# Fitting a minibinder to (R)-specific enoyl-CoA hydratase

The binder covers a surface of bacterial (R)-specific enoyl-CoA hydratase built mostly from beta strands, where hydrophobic side chains lie among charged and polar ones. All structures and binding effects described here are computed, and none is measured.

Target sequence: MTVAAATSWRKLPSFSNFQIGRKHTIARTFTESEVDAFGYLSGDLNPLHMDDEFASHSPFGRRVVHGLLTAAVVSRVHTELTGPGFACVGQELRFLKPVFIGDRITVEVTIVGKKEAKRILIMDTIVRKQRGEAVLSGLSAFKHLRLK

Starting binder sequence: SEAVRAVFEESVREIKEKYEAALEDVPPDDPEAKEEVKRLYAEKMAAFIAEAEAIMASGLSDEAKESKIITLAGDVINALRRPVFLSKLDKVLD

In silico complex, binder last:
Amino acid sequence: MTVAAATSWRKLPSFSNFQIGRKHTIARTFTESEVDAFGYLSGDLNPLHMDDEFASHSPFGRRVVHGLLTAAVVSRVHTELTGPGFACVGQELRFLKPVFIGDRITVEVTIVGKKEAKRILIMDTIVRKQRGEAVLSGLSAFKHLRLK
Amino acid sequence: SEAVRAVFEESVREIKEKYEAALEDVPPDDPEAKEEVKRLYAEKMAAFIAEAEAIMASGLSDEAKESKIITLAGDVINALRRPVFLSKLDKVLD
Repeated sequence: MTVAAATSWRKLPSFSNFQIGRKHTIARTFTESEVDAFGYLSGDLNPLHMDDEFASHSPFGRRVVHGLLTAAVVSRVHTELTGPGFACVGQELRFLKPVFIGDRITVEVTIVGKKEAKRILIMDTIVRKQRGEAVLSGLSAFKHLRLK
Repeated sequence: SEAVRAVFEESVREIKEKYEAALEDVPPDDPEAKEEVKRLYAEKMAAFIAEAEAIMASGLSDEAKESKIITLAGDVINALRRPVFLSKLDKVLD
């Protein structure tokens, strides 16, 4: 640990540093054990997500990753894009297509608007599979915080 | 190819469906948001068609063409949601 690193997070990024068009992208592939862990952590034990046999009889034919597990990666991308000092004050998500265990997805967040007076960033989210197919889309609002 | 053209036509249909859904989801007391959804649809659909036509005419593989067209369509669909989201957010923030 360096003194510079400890000092730097105590000085939050300025709201003016965040410009429209700024984006951040993460690629992710979910494993069976990660889906299991999310099911137990969240309590969402729906057999569509948790049980191969049940899922094999569903319209999807195999286990589906929890939509909110995919959305948890969106939360990571928000944090990496803004750094500390922002809190979510609104979010809209649409689950467009299933994500299966083993699918490689990319999660991209882009700043598309700013409310200067209220110090709010408006951001797009798009999640795609390898072939470009959109599986999740969304919008979010993040408010710049004041630390005491 | 015929497969790429089918993806393009499906993308156009999906954009239209999501446009109609966005219009219905605009709060009834915000006609400016409704007009903005209409304006964005006209602008973004025209741009999508032009860009998709250029992609279809390119030397890319069919797989790459399909992927690019699907990506562009997703971008349009997300943009159509923006005025609806802002309208609802403003009500919550008041």

The 94-residue binder lays its third helix across these strands, with its first helix near target Arg94. Each candidate mutates the running best, which is initially the starting design.

## Candidate 1: isoleucine 70 to serine, glycine 74 to tyrosine, arginine 81 to lysine

With these mutations, predicted binding goes down sharply. Beforehand, binder Ile70 rests against target Glu133, binder Arg81 forms a salt bridge with target Glu92, and binder Gly74 has no stable partner. The mutant cannot be placed reliably on the target, so there are no new contacts to explain the loss.

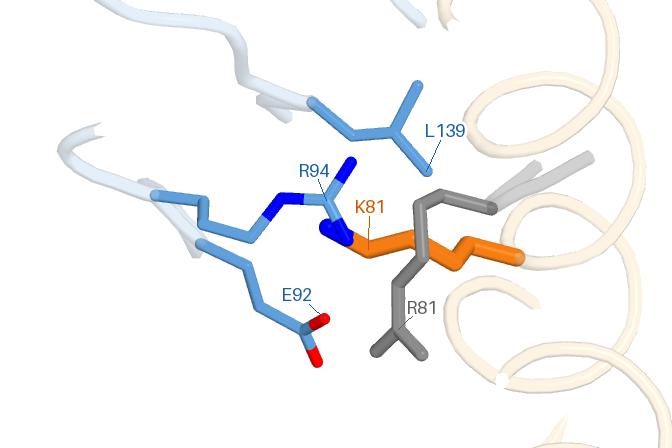
Arginine 81 to lysine, with the old side chain gray, the new one orange, and target Glu92, Arg94 and Leu139 blue. Here and below, any dashes link polar atoms that lie close in one sampled model; the description keeps to bonds found in a majority of the models.

## Candidate 2: asparagine 78 to proline

After asparagine 78 to proline, the binder is expected to show a large gain in affinity. In the third helix, a hydrogen bond to target Asp124 gives way to packing against that residue, while binder Asp25 gains a salt bridge with target Arg94. Proline usually strains a helix, and other polar contacts disappear, so the size of the gain is hard to explain. This becomes the running best.

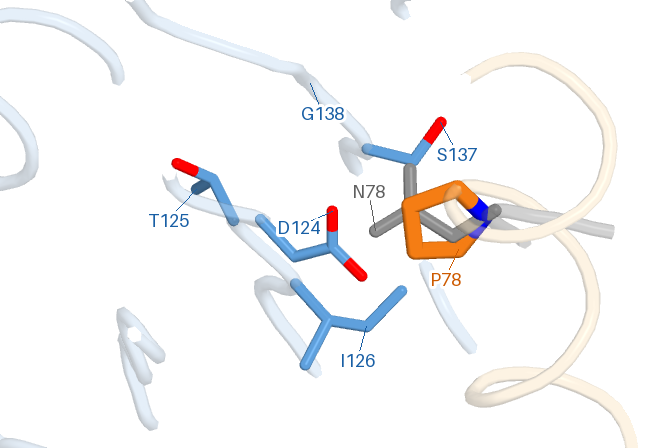
Asparagine 78 to proline beside target Asp124, Ile126 and Ser137.

## Candidate 3: isoleucine 70 to valine, aspartate 75 to glutamate, aspartate 90 to glutamine

Versus the running best, this combination is predicted to bind far worse. Valine keeps isoleucine's contacts with target Gly132 and Glu133. However, the salt bridges from binder Asp75 to target Arg128 and from binder Asp90 to target Lys115 fade to glancing contacts. Those losses plausibly matter, though no mutation is isolated.

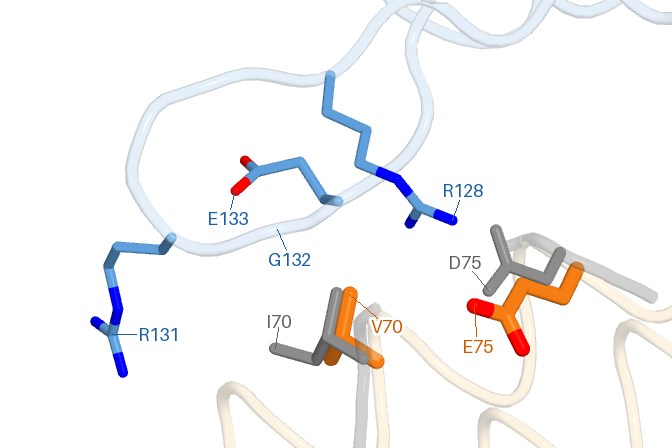
Isoleucine 70 to valine and aspartate 75 to glutamate, with target Arg128, Gly132 and Glu133.

## Candidate 4: phenylalanine 85 to glutamine

In this model, phenylalanine 85 to glutamine appears to leave the binder worse at binding the target. The aromatic ring covers a broad target patch including Gly90, Ile122, Leu139 and Ala141. Glutamine hydrogen bonds to target Glu92 but covers less, the binder shifts, and its Arg81 loses the salt bridge to that glutamate. The new bond seems insufficient compensation here.

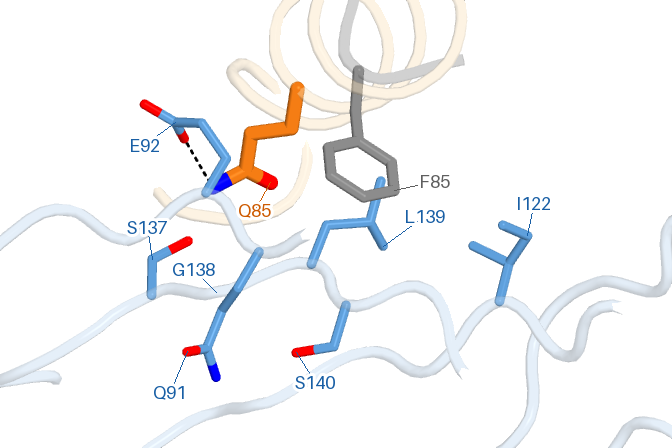
Phenylalanine 85 to glutamine near target Glu92, Ile122 and Leu139.

## Candidate 5: lysine 18 to histidine

Once lysine 18 to histidine is in the sequence, predicted affinity is higher. Either side chain, projecting from the first helix, only grazes target Leu96, so direct contacts do not explain the gain. Binder Ile77 now meets target Ser137, suggesting an indirect effect. His18 joins Pro78 in the running best.

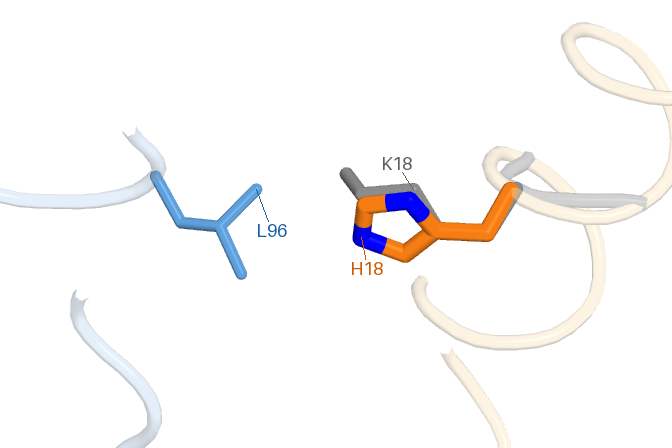
Lysine 18 to histidine beside target Leu96.

## Candidate 6: arginine 82 to tryptophan

Against the running best, arginine 82 to tryptophan is predicted to make a much poorer binder. Tryptophan keeps this third-helix position against target Val112 and Leu139 and also reaches Ile122, but it cannot form arginine's salt bridge with target Asp124. Charge pairing appears more valuable here than extra hydrophobic surface.

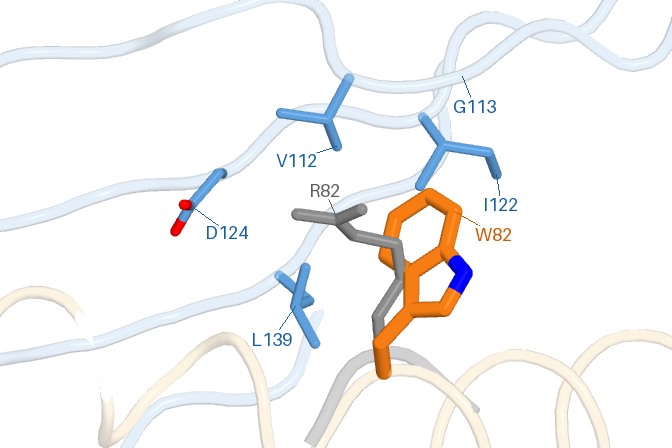
Arginine 82 to tryptophan among target Val112, Ile122, Asp124 and Leu139.

## Candidate 7: proline 78 to asparagine, arginine 82 to lysine, phenylalanine 85 to glutamine

With these mutations on successive helical turns, computed binding goes up. Where proline simply leans on target Asp124, asparagine hydrogen bonds to it and to target Ser137. Lysine gives up arginine's hydrophobic contacts, keeps the Asp124 salt bridge, and bonds to the backbone of target Gly138. Glutamine trades broad aromatic packing for hydrogen bonds to the backbone and side chain of target Ser137.

Binder Asn78 and Gln85 are each the poorer option in earlier single comparisons, so the residues may cooperate as a polar network, though none can be credited alone. All three enter the running best, alongside His18.

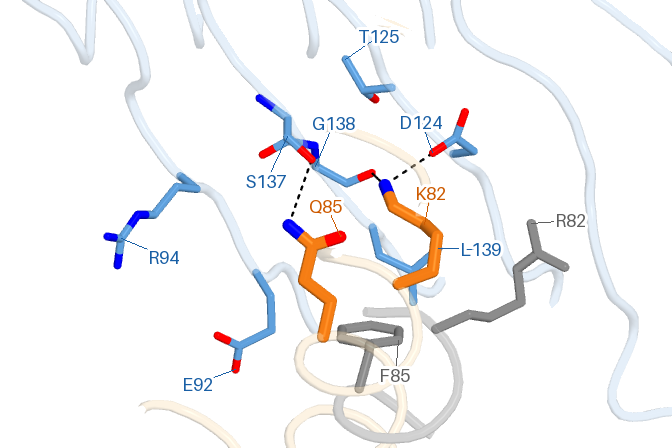
Phenylalanine 85 to glutamine and arginine 82 to lysine, with target Glu92, Asp124, Ser137 and Gly138.

## Candidate 8: aspartate 75 to proline

After aspartate 75 to proline, the binder shows a predicted loss in affinity. Proline still touches target Arg128 but cannot pair with its charge, and binder Ser67 loses its hydrogen bond to the backbone of target Arg131. The missing salt bridge is a likely cause, perhaps compounded by helix distortion.

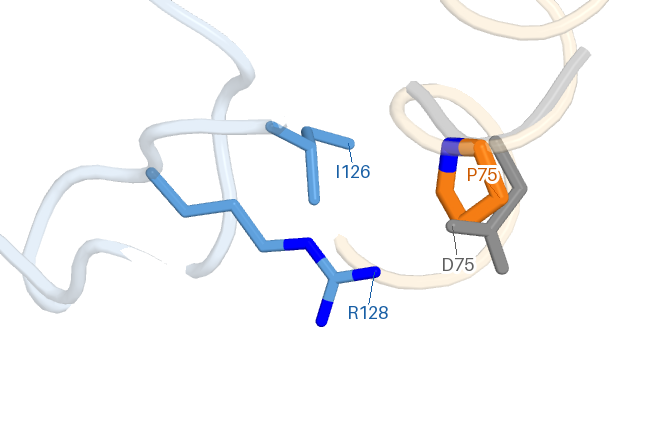
Aspartate 75 to proline near target Ile126 and Arg128.

## Candidate 9: glutamine 85 to isoleucine

Versus the running best, glutamine 85 to isoleucine binds far worse in the model. Both side chains lie against target Glu92, Gly138 and Leu139, but isoleucine has no amide to hydrogen bond with target Ser137. Because the packing partners stay the same, those bonds probably account for much of glutamine's value.

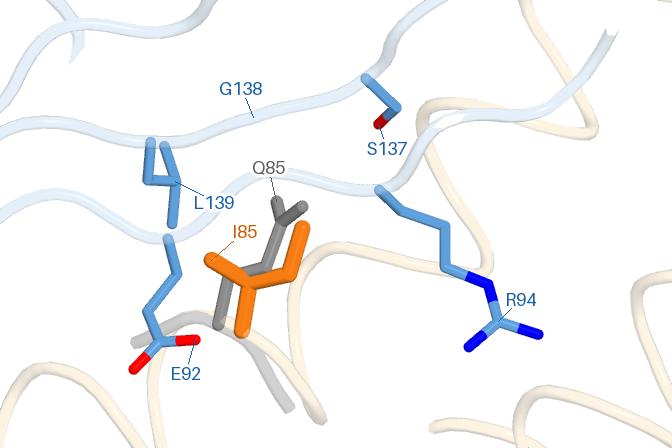
Glutamine 85 to isoleucine beside target Glu92, Ser137, Gly138 and Leu139.

## Candidate 10: leucine 89 to phenylalanine

As modelled, leucine 89 to phenylalanine appears to weaken binding. Late in the third helix, leucine sits against target Gly90, Gln91, Leu139 and Ser140. Phenylalanine keeps these partners and adds target Glu92, which also gains a salt bridge with binder Lys88. The contacts leave the loss unexplained, although the rigid ring may fit less comfortably.

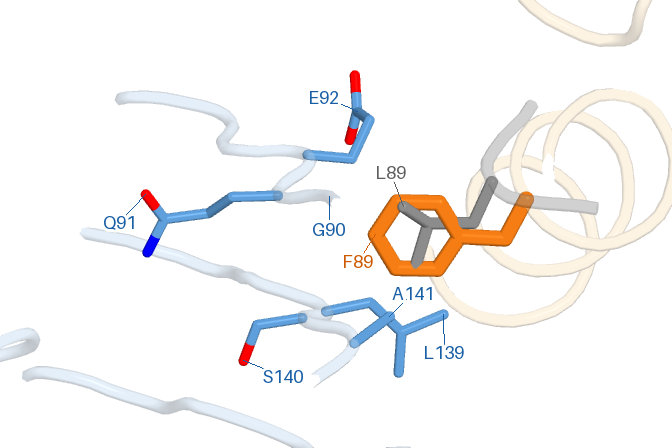
Leucine 89 to phenylalanine with target Gly90, Gln91, Glu92 and Leu139.

## Candidate 11: lysine 82 to asparagine

Once lysine 82 to asparagine is in place, affinity is expected to be lower. The shorter, neutral side chain only brushes target Asp124 and Leu139, losing both the salt bridge and the hydrogen bond to target Gly138. Like the tryptophan result, this suggests that the position needs reach and positive charge.

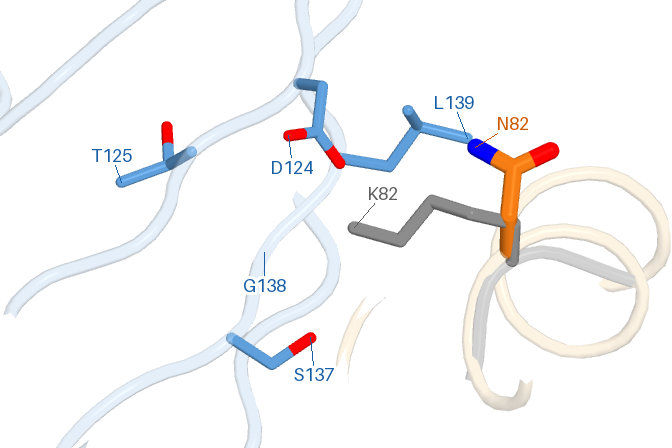
Lysine 82 to asparagine near target Asp124, Gly138 and Leu139.

## Candidate 12: threonine 71 to asparagine, lysine 88 to leucine, leucine 93 to proline

Against the running best, these mutations are predicted to give a poorer binder. Binder positions 71 and 88 keep their respective contacts with target Arg128 and Glu92. Binder Leu93 nestles against target Val89, Lys115, Ile120 and Ala141, and its backbone bonds to target Lys118, whereas proline makes no lasting contact. Losing this anchor at the helix end is the likeliest cause, but it is not tested alone.

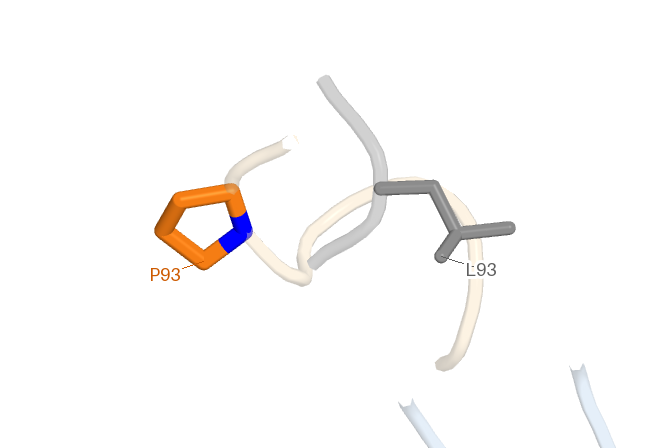
Leucine 93 to proline, with the old binder laid onto the new pose and no target residue close enough to draw.

## Candidate 13: glutamine 85 to tyrosine

With glutamine 85 to tyrosine, predicted binding falls steeply. Tyrosine hydrogen bonds to the backbone of target Gly90 and Ala141 instead of to Ser137. Other polar contacts appear, but binder Lys82 loses its salt bridge with target Asp124. A ring at this position, favored beside binder Pro78 and Arg82, seems to disrupt the present network.

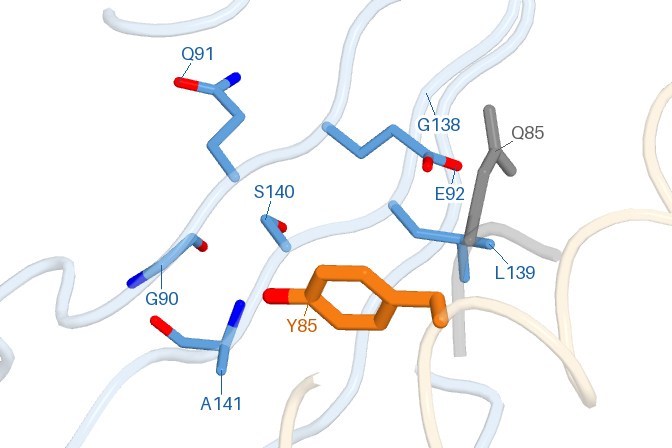
Glutamine 85 to tyrosine among target Gly90, Glu92, Leu139 and Ala141.

## Candidate 14: aspartate 25 to alanine, isoleucine 77 to valine, asparagine 78 to serine

After these mutations, the binder shows a loss in computed affinity. Alanine forfeits the salt bridge with target Arg94, while valine preserves contact with target Leu96. Serine still bonds to target Ser137 but no longer reaches Asp124 or Ile126, and binder Gln85 loses its bond to the Ser137 side chain. Either the lost charge pair or the thinner network could be responsible.

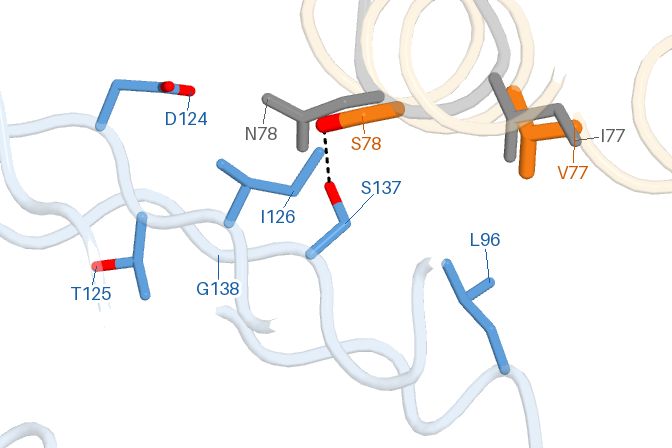
Asparagine 78 to serine and isoleucine 77 to valine, with target Leu96, Asp124, Ile126 and Ser137.

## Candidate 15: aspartate 25 to asparagine, threonine 71 to valine, leucine 93 to phenylalanine

Versus the running best, this set is expected to bind worse. Asparagine reduces the salt bridge with target Arg94 to a hydrogen bond. Valine retains the backbone bond to target Arg128, and phenylalanine keeps most of leucine's partners, exchanging target Val89 for Ile122. Neutralizing binder Asp25 again accompanies a loss, which is suggestive but does not establish the cause.

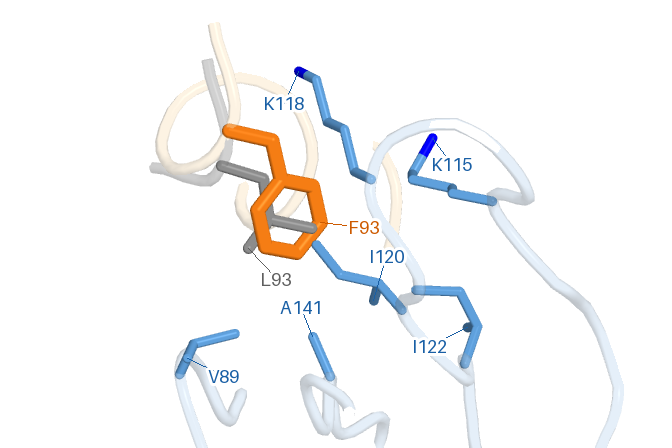
Leucine 93 to phenylalanine near target Val89, Lys115, Ile120 and Ile122.

## Candidate 16: lysine 88 to glutamine

In this model, lysine 88 to glutamine appears to leave binding about the same. Both side chains lie against target Glu92 without forming a salt bridge, so the charge probably contributes little. The running best keeps its lysine.

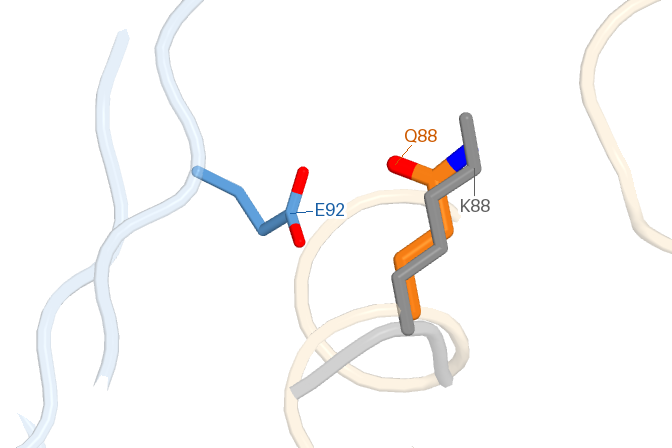
Lysine 88 to glutamine beside target Glu92.

## What this target wants from a binder

The overall best is candidate 7, predicted to bind far better than the starting design. Its net mutations are lysine 18 to histidine, arginine 82 to lysine and phenylalanine 85 to glutamine, since position 78 returns to asparagine.

Final binder sequence: SEAVRAVFEESVREIKEHYEAALEDVPPDDPEAKEEVKRLYAEKMAAFIAEAEAIMASGLSDEAKESKIITLAGDVINALRKPVQLSKLDKVLD

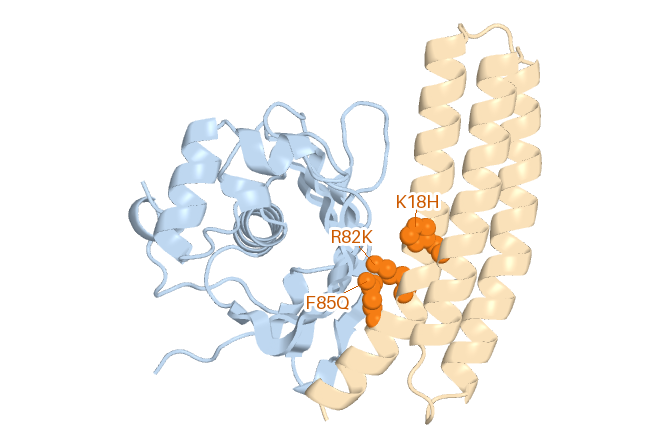
The final complex, with the target pale blue, the binder pale orange, and side chains that differ from the start as orange spheres.

The predictions favor a helix with a polar center, where binder Asn78, Lys82 and Gln85 engage target Asp124, Ser137 and Gly138. Position 82 does best with a long, positive side chain. Position 85 depends on its neighbors: phenylalanine beats glutamine beside Pro78 and Arg82, but glutamine far outperforms isoleucine and tyrosine beside Asn78 and Lys82.

Around this center, the predictions favor leucine at binder position 89, aspartate at 75 facing target Arg128, and histidine at 18 for reasons that remain unclear. Combined mutations give more tentative support to binder Leu93 as a hydrophobic anchor, and to binder Asp25 and Asp90 opposite target Arg94 and Lys115. Binder position 88 accepts lysine or glutamine. The changes to avoid, on these predictions, are those that break the salt bridges to target Asp124 and Arg128, remove hydrogen bonds to target Ser137, or add aromatic bulk to the final helix's binding face.